# Fitting a minibinder to ribosome-binding factor A

How does a small protein grip a surface where acidic and basic side chains lie among nonpolar patches and exposed backbone? Every polar group it covers gives up water and needs a partner in return. That is the problem posed by this site on ribosome-binding factor A from Gammaproteobacteria.

The target sequence: MPKDYPRSLRIAEQIHREIAVMLRDSINDPRVRDFAITEVVVNKDLSTAKVYYTPYTDTDHRAQLQAGLDSCAAHLRKELGRVLHVRCIPKLTFHFDDTTERSTRLEEILIKEKHNNISK

The starting binder, a helical protein of 90 residues: PPNWLRVILRARSPRSFFYTFENFVYYSKDGRYDRARAALDPESRADLDRARALLDQARDVVDNSDDEDRFEDLYRQMRAILARIRRRLQ

This is the structural model for those sequences.
């Protein structure tokens, strides 16, 4: 374990800030909207960056959002190369953050069970 | 309550909460944050502005220190404020 500040964590933080701006200002794909970047994880050899996201809307947009993000990944990587003064720019992959959806489903189940018990 | 509020409050870690809230406030597309804020009642709008001030302090901690205890405290305060807004809207 490195005792000093890991390079992968510095790069992940910079990628998060840079791609958040680029996605807000530079991507015009209508599928790429209404979401948050929740985490960026760069592997130790700096070859890949996993970008986790969650939509603010319901789940019917999710497949289109995923496709839109995938379609702009190469462009975003190219733009990162202009600001990340590093030898190799990590390849970007986009991953849905499923923790939010799981919590919503459990809450819906518990609410229904509570109403049923009250009715009895 | 609105989806943005539920999404932020369902974050499972302080870091995930922070990034999700920061993204909503500062990196929302097409004026989404400004419209969401304007749609709140005056009391909830003031609460959101207070939570935003705490978010700015949390960003400063992340950028300029390794004070995990202060970050955790700022996180708990922001979360409490947003939860209060959610309760008010129910």

All structures and binding changes here are computed by a model, not measured. Each mutant is compared with the parent, the best design so far. Residues belong to the binder unless marked as the target's.

## Around target Tyr56

Q: What happens with arginine in place of Asn3, histidine in place of Arg10 and leucine in place of Phe24?

A: Predicted binding is far stronger, and this becomes the parent. In helix 1, Asn3 contacts only target Tyr56, whereas arginine also hydrogen-bonds to target Thr54 and Pro55 and forms salt bridges with target Asp58 and Glu101. His10 stays against target Thr100, and Leu24 preserves the contacts with target Tyr56. Arg3 plausibly contributes, but the mutations arrive together.

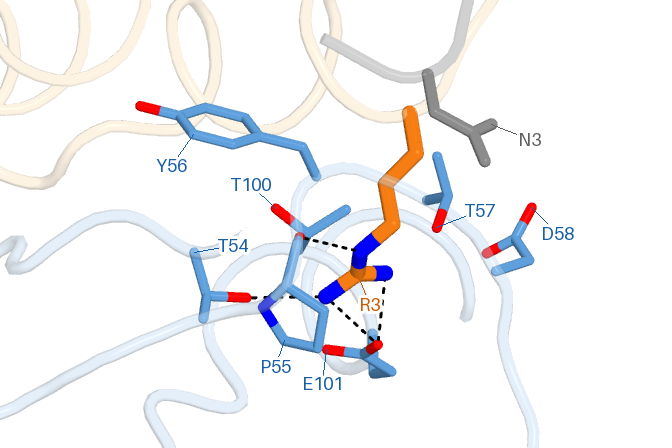
Arginine in place of Asn3 near target Tyr56, Asp58 and Glu101, with the old side chain gray, the new orange and target residues blue. Dashes in these pictures mark polar contacts in a single prediction; the text goes by what most predictions agree on, which may be fewer bonds.

Q: What about alanine in place of Arg32, in helix 3?

A: The predicted effect is neutral, so the parent stays. A salt bridge to target Asp34 and packing against target Tyr56 both go, apparently at little cost.

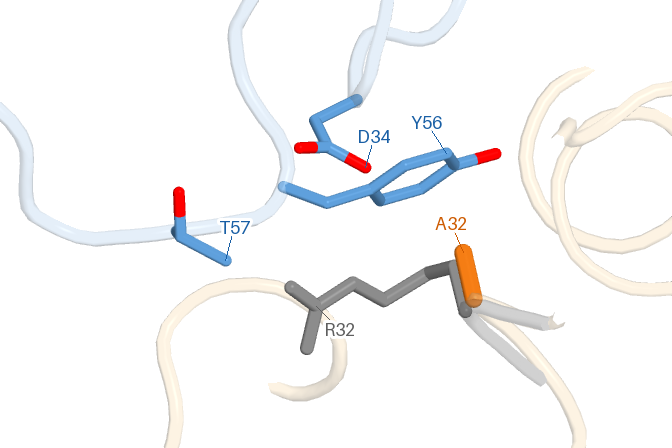
Alanine in place of Arg32, near target Asp34 and Tyr56.

Q: How does proline in place of Arg3 fare?

A: It comes out far behind in the prediction. Arginine's polar network gives way to a glancing touch on target Tyr56, and Trp4 loses its backbone hydrogen bond to that residue. Proline's rigid ring has no hydrogen-bond donor to offer.

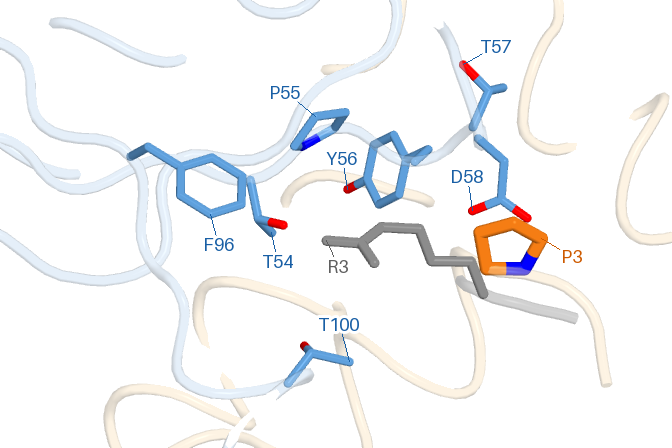
Proline in place of Arg3, near target Tyr56 and Asp58.

## Helix 1, helix 2 and the loops

Q: What comes of asparagine in place of Tyr26, with glutamate in place of both Lys29 and Asp66?

A: The mutant is far inferior by the score. Loop residue Lys29 donates hydrogen bonds to the target backbone around Leu23 and Ile27, which glutamate cannot do. Position 26 also loses its backbone bond to target Arg24, and position 66 releases target Met1, leaving several possible causes.

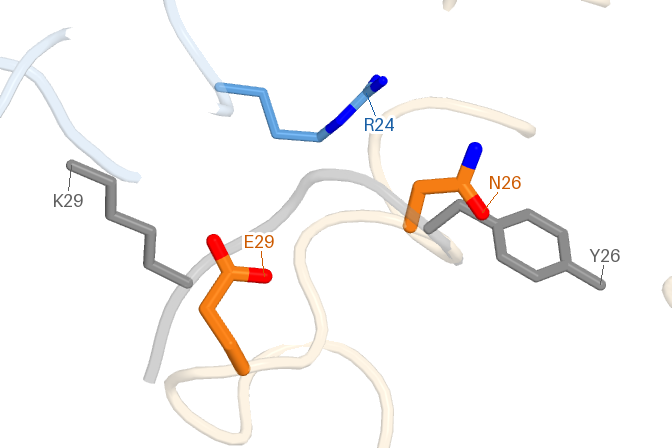
Glutamate in place of Lys29 and asparagine in place of Tyr26 near target Arg24, with the old binder laid onto the new pose.

Q: And lysine in place of Arg3?

A: Predicted binding is weaker. The salt bridges to target Asp58 and Glu101 survive, but the hydrogen bond to target Thr54 goes, as does Trp4's backbone bond. Charge alone seems not to explain arginine's fit.

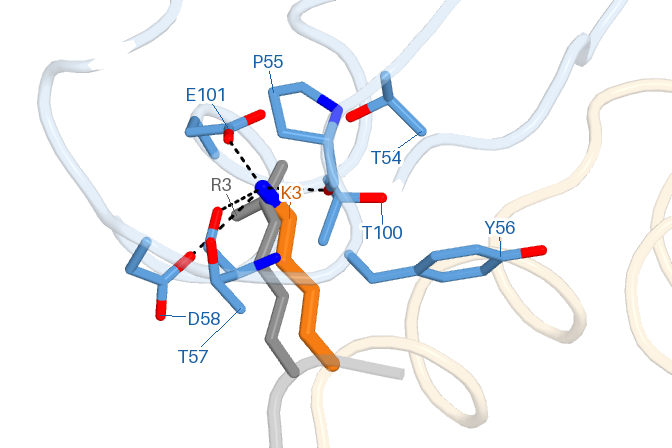
Lysine in place of Arg3, near target Thr54, Asp58 and Glu101.

Q: What follows from serine in place of Thr20, phenylalanine in place of Tyr27 and methionine in place of Asp66?

A: The predicted effect is negative. Ser20 and Phe27 reproduce the old helix 2 contacts, with the ring still against target Ala20, Val21 and Arg24. The cost may lie in the hydrogen bonds lost from position 66 to target Met1 and from Trp4 to target Tyr56.

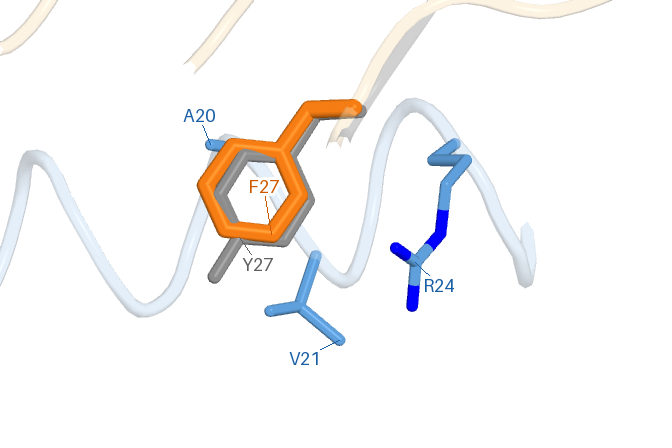
Phenylalanine in place of Tyr27, near target Ala20, Val21 and Arg24.

Q: How about glutamine in place of both Arg3 and Arg12, plus alanine in place of Ser28?

A: Predicted binding is much weaker. Gln3 hydrogen-bonds to target Asp58 but forms no salt bridges, and Gln12 gives up those to target Glu39 and Asp97. Ser28 has little contact to lose, so removing positive charge opposite an acidic surface is the likelier cause.

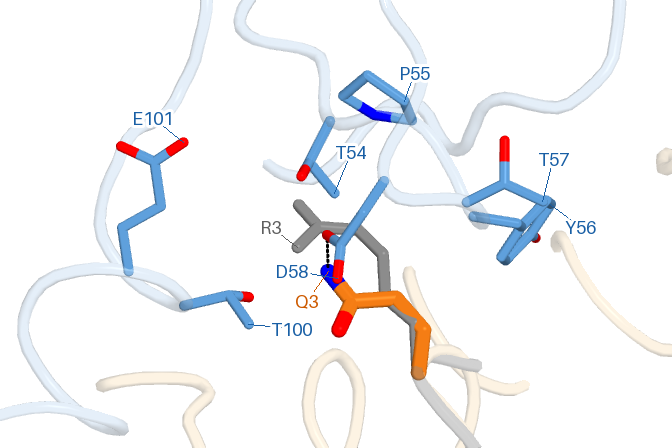
Glutamine in place of Arg3, near target Asp58 and Glu101.

Q: What do glutamine in place of Arg3, histidine in place of Tyr19 and threonine in place of Arg32 do?

A: They come out behind in the prediction. His19 gains a hydrogen bond to target Glu13, and Thr32 trades a salt bridge for a hydrogen bond to target Asp34. These apparently fail to offset position 3, which now only packs.

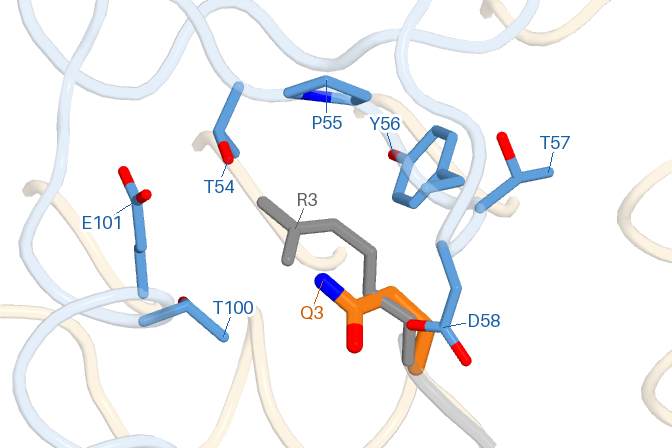
Glutamine in place of Arg3, near target Tyr56, Thr57 and Asp58.

Q: And lysine in place of Arg6, methionine in place of Tyr26 and asparagine in place of Arg32?

A: This mutant is inferior by the score. Met26 keeps the backbone bond to target Arg24, and Asn32 hydrogen-bonds to target Asp34. Target Asp58, however, loses its salt bridges from positions 3 and 6, which may account for the drop.

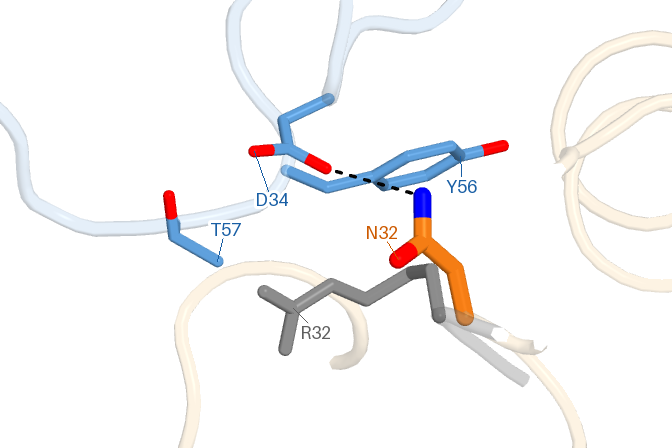
Asparagine in place of Arg32, near target Asp34.

## The target's strands and their surroundings

Q: What happens with isoleucine in place of both Val7 and Thr20, and leucine in place of Tyr19?

A: The predicted effect is positive, and all three carry forward. Ile7 adds packing against target Tyr56, Leu19 lies against target Glu13 and His16, and Ile20 exchanges a backbone bond to target Tyr56 for packing against target Thr38. A better nonpolar fit may outweigh the polar losses, which include Arg6's salt bridge.

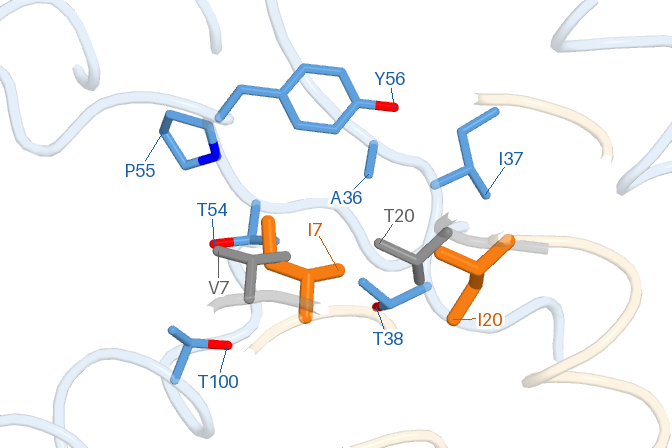
Isoleucine in place of Val7 and Thr20, near target Thr38, Thr54 and Tyr56.

Q: What about serine in place of Arg3, alanine in place of Ile20 and glycine in place of Ser28?

A: The mutant comes out far behind in the prediction. All three side chains shrink, but the binder cannot be placed reliably on the target, so contacts offer no explanation.

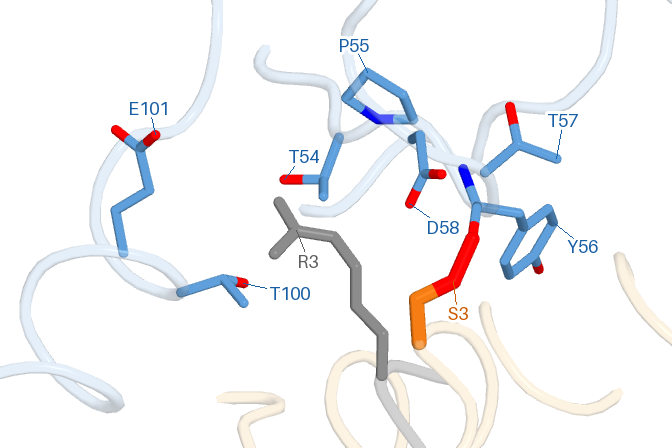
Serine in place of Arg3, with target Thr54, Tyr56 and Glu101.

Q: How do glutamine in place of Pro1, proline in place of Lys29 and alanine in place of Leu55 fare?

A: Predicted binding is weaker. Pro29 loses the bonds to the target backbone at Leu23 and Ile27 and may constrain the loop. Positions 1 and 55 make no lasting target contact, though trimming Leu55 could affect the binder's own fold.

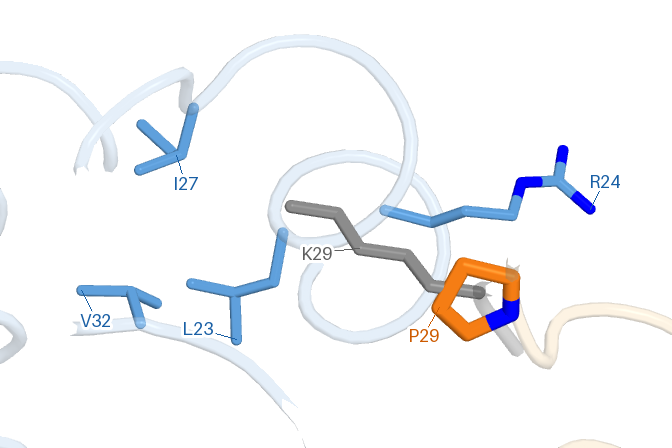
Proline in place of Lys29, near target Leu23, Arg24 and Ile27.

Q: What does glutamine in place of Asn23 do?

A: It is superior by the score and becomes the parent. Still against target Ala20, this helix 2 residue now also packs against target Ala36 and hydrogen-bonds to the backbone of target Phe35 and Ile37. One extra methylene seems to bring the amide within reach of the strand.

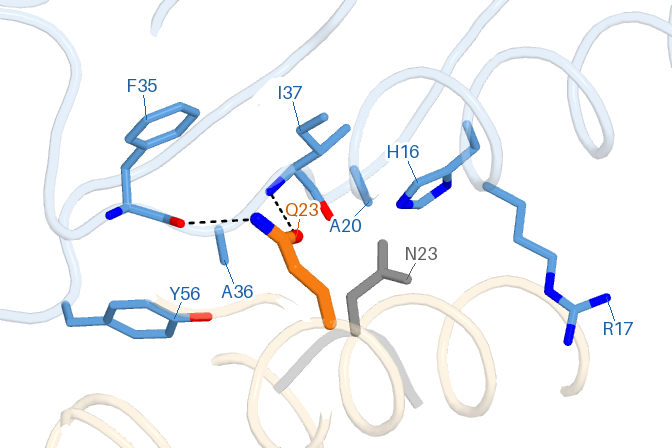
Glutamine in place of Asn23, near target Phe35, Ala36 and Ile37.

Q: What comes of arginine in place of Ile7, phenylalanine in place of Leu24 and threonine in place of Ser28?

A: The predicted effect is strongly negative. All three pack against target Tyr56, and Arg7 also reaches target Thr38 and Thr100, so the contacts do not explain the result. Burying a charge without a partner is one possibility.

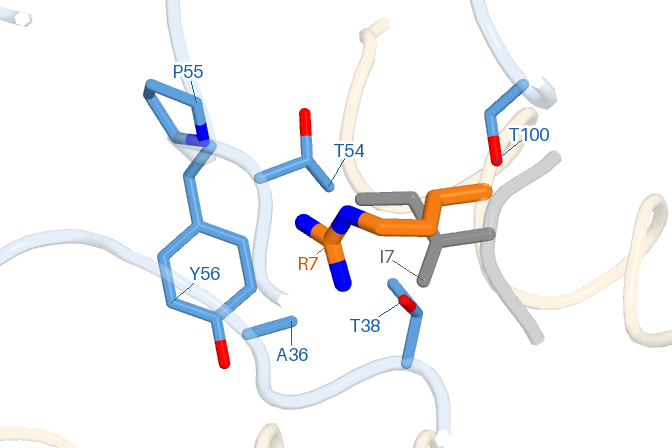
Arginine in place of Ile7, near target Thr38, Thr54 and Tyr56.

## The charged rim

Q: How about glutamine in place of Arg3, tryptophan in place of Glu22 and methionine in place of Arg32?

A: By the score, this is inferior. Trp22 spreads over target Arg17, Ala20 and Val21, but all three positions lose their salt bridges, and Asp63 loses its own to target Arg17. The added packing apparently cannot compensate.

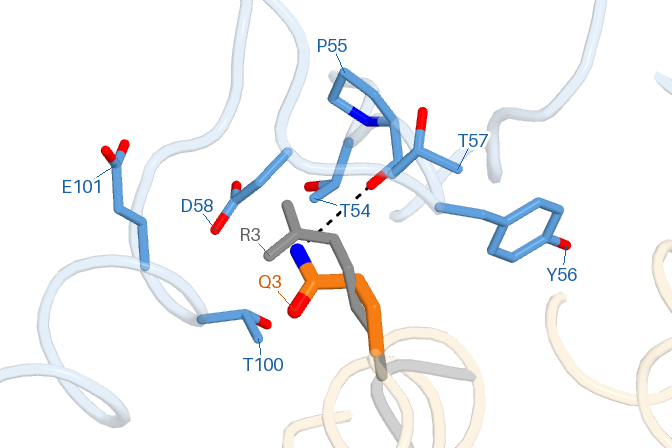
Glutamine in place of Arg3, near target Pro55 and Tyr56.

Q: And leucine in place of Arg6, lysine in place of Arg15 and serine in place of Glu68?

A: Predicted binding is about the same, and the parent stays. Leu6 keeps the packing against target Thr100, and position 68 remains out of contact. New salt bridges from Lys15 to target Glu13 and from Arg86 to target Glu107 bring no net gain, perhaps because water competes for them.

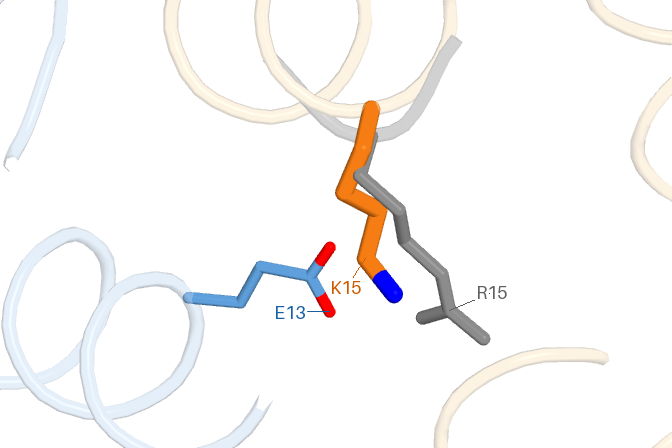
Lysine in place of Arg15, near target Glu13.

Q: What does serine in place of Arg3 do alone?

A: It comes out level in the prediction and is not kept. Serine loses the salt bridges but packs against target Tyr56 and hydrogen-bonds to its backbone, which may compensate. Arginine is therefore dispensable in this parent, and the earlier mutant containing Ser3 may have suffered from its other mutations.

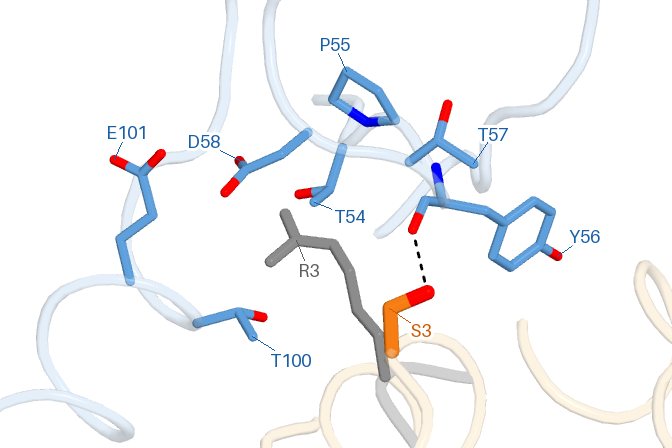
Serine in place of Arg3, near target Tyr56 and Asp58.

Q: What about aspartate in place of Lys29?

A: The predicted effect is neutral, and lysine stays. Aspartate abandons the old backbone bonds but finds another at target Asp34, despite their like charges, and packs against target Arg33. Glutamate and proline found no such substitute, which may partly explain the difference.

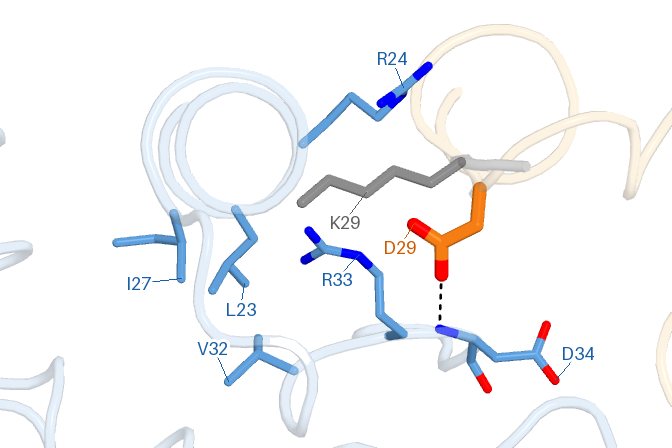
Aspartate in place of Lys29, near target Ile27, Arg33 and Asp34.

Q: What follows from glutamate in place of Phe18, valine in place of Glu22 and aspartate in place of Tyr26?

A: Predicted binding is far weaker. Asp26 gains a salt bridge to target Arg24, but Val22 loses one to target Arg17, and Glu18 finds no partner. Tyr27 also slips off target Ala20 and Val21, and Gln23 loses its bond to target Phe35, suggesting that helix 2 sits less well.

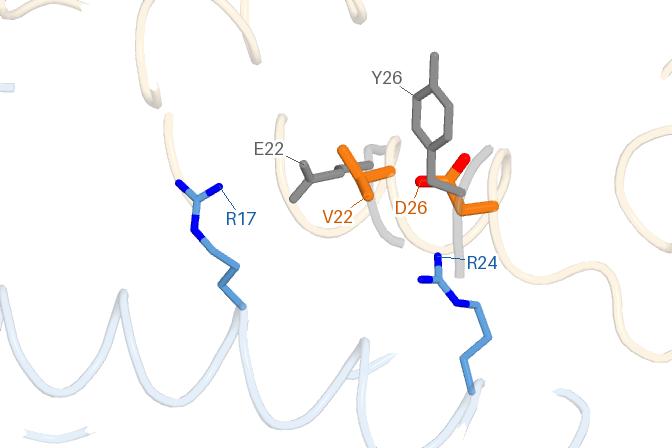
Aspartate in place of Tyr26 and valine in place of Glu22, near target Arg17 and Arg24.

## The whole interface

The best design carries Arg3, Ile7, His10, Leu19, Ile20, Gln23 and Leu24, and comes out far ahead of the start in the prediction.

Its sequence: PPRWLRIILHARSPRSFFLIFEQLVYYSKDGRYDRARAALDPESRADLDRARALLDQARDVVDNSDDEDRFEDLYRQMRAILARIRRRLQ

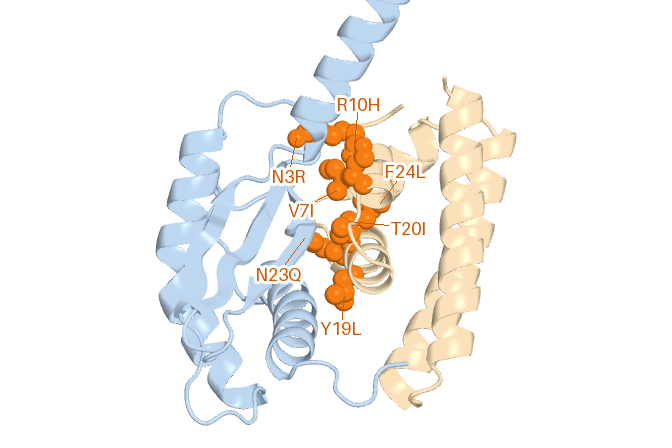
The final complex, with the target pale blue, the binder pale orange and side chains that differ from the start as orange spheres.

The predictions favor nonpolar packing at the center: Ile7 and Leu24 against target Tyr56, Ile20 against target Thr38, and Leu19 and Tyr27 along the target helix, though none is tested alone. The clearest single gain is glutamine at position 23, an amide long enough to reach the target's strand backbone.

At the rim, they favor side chains that find hydrogen-bond partners. Position 3 takes arginine or, in the final parent, serine, while lysine and proline fall behind. Position 29 takes lysine or aspartate, and Arg32 can be trimmed. Combinations that put charge at position 7, shrink Ile20, or remove the salt bridges of Arg12 or Glu22 are predicted to weaken binding and are best avoided.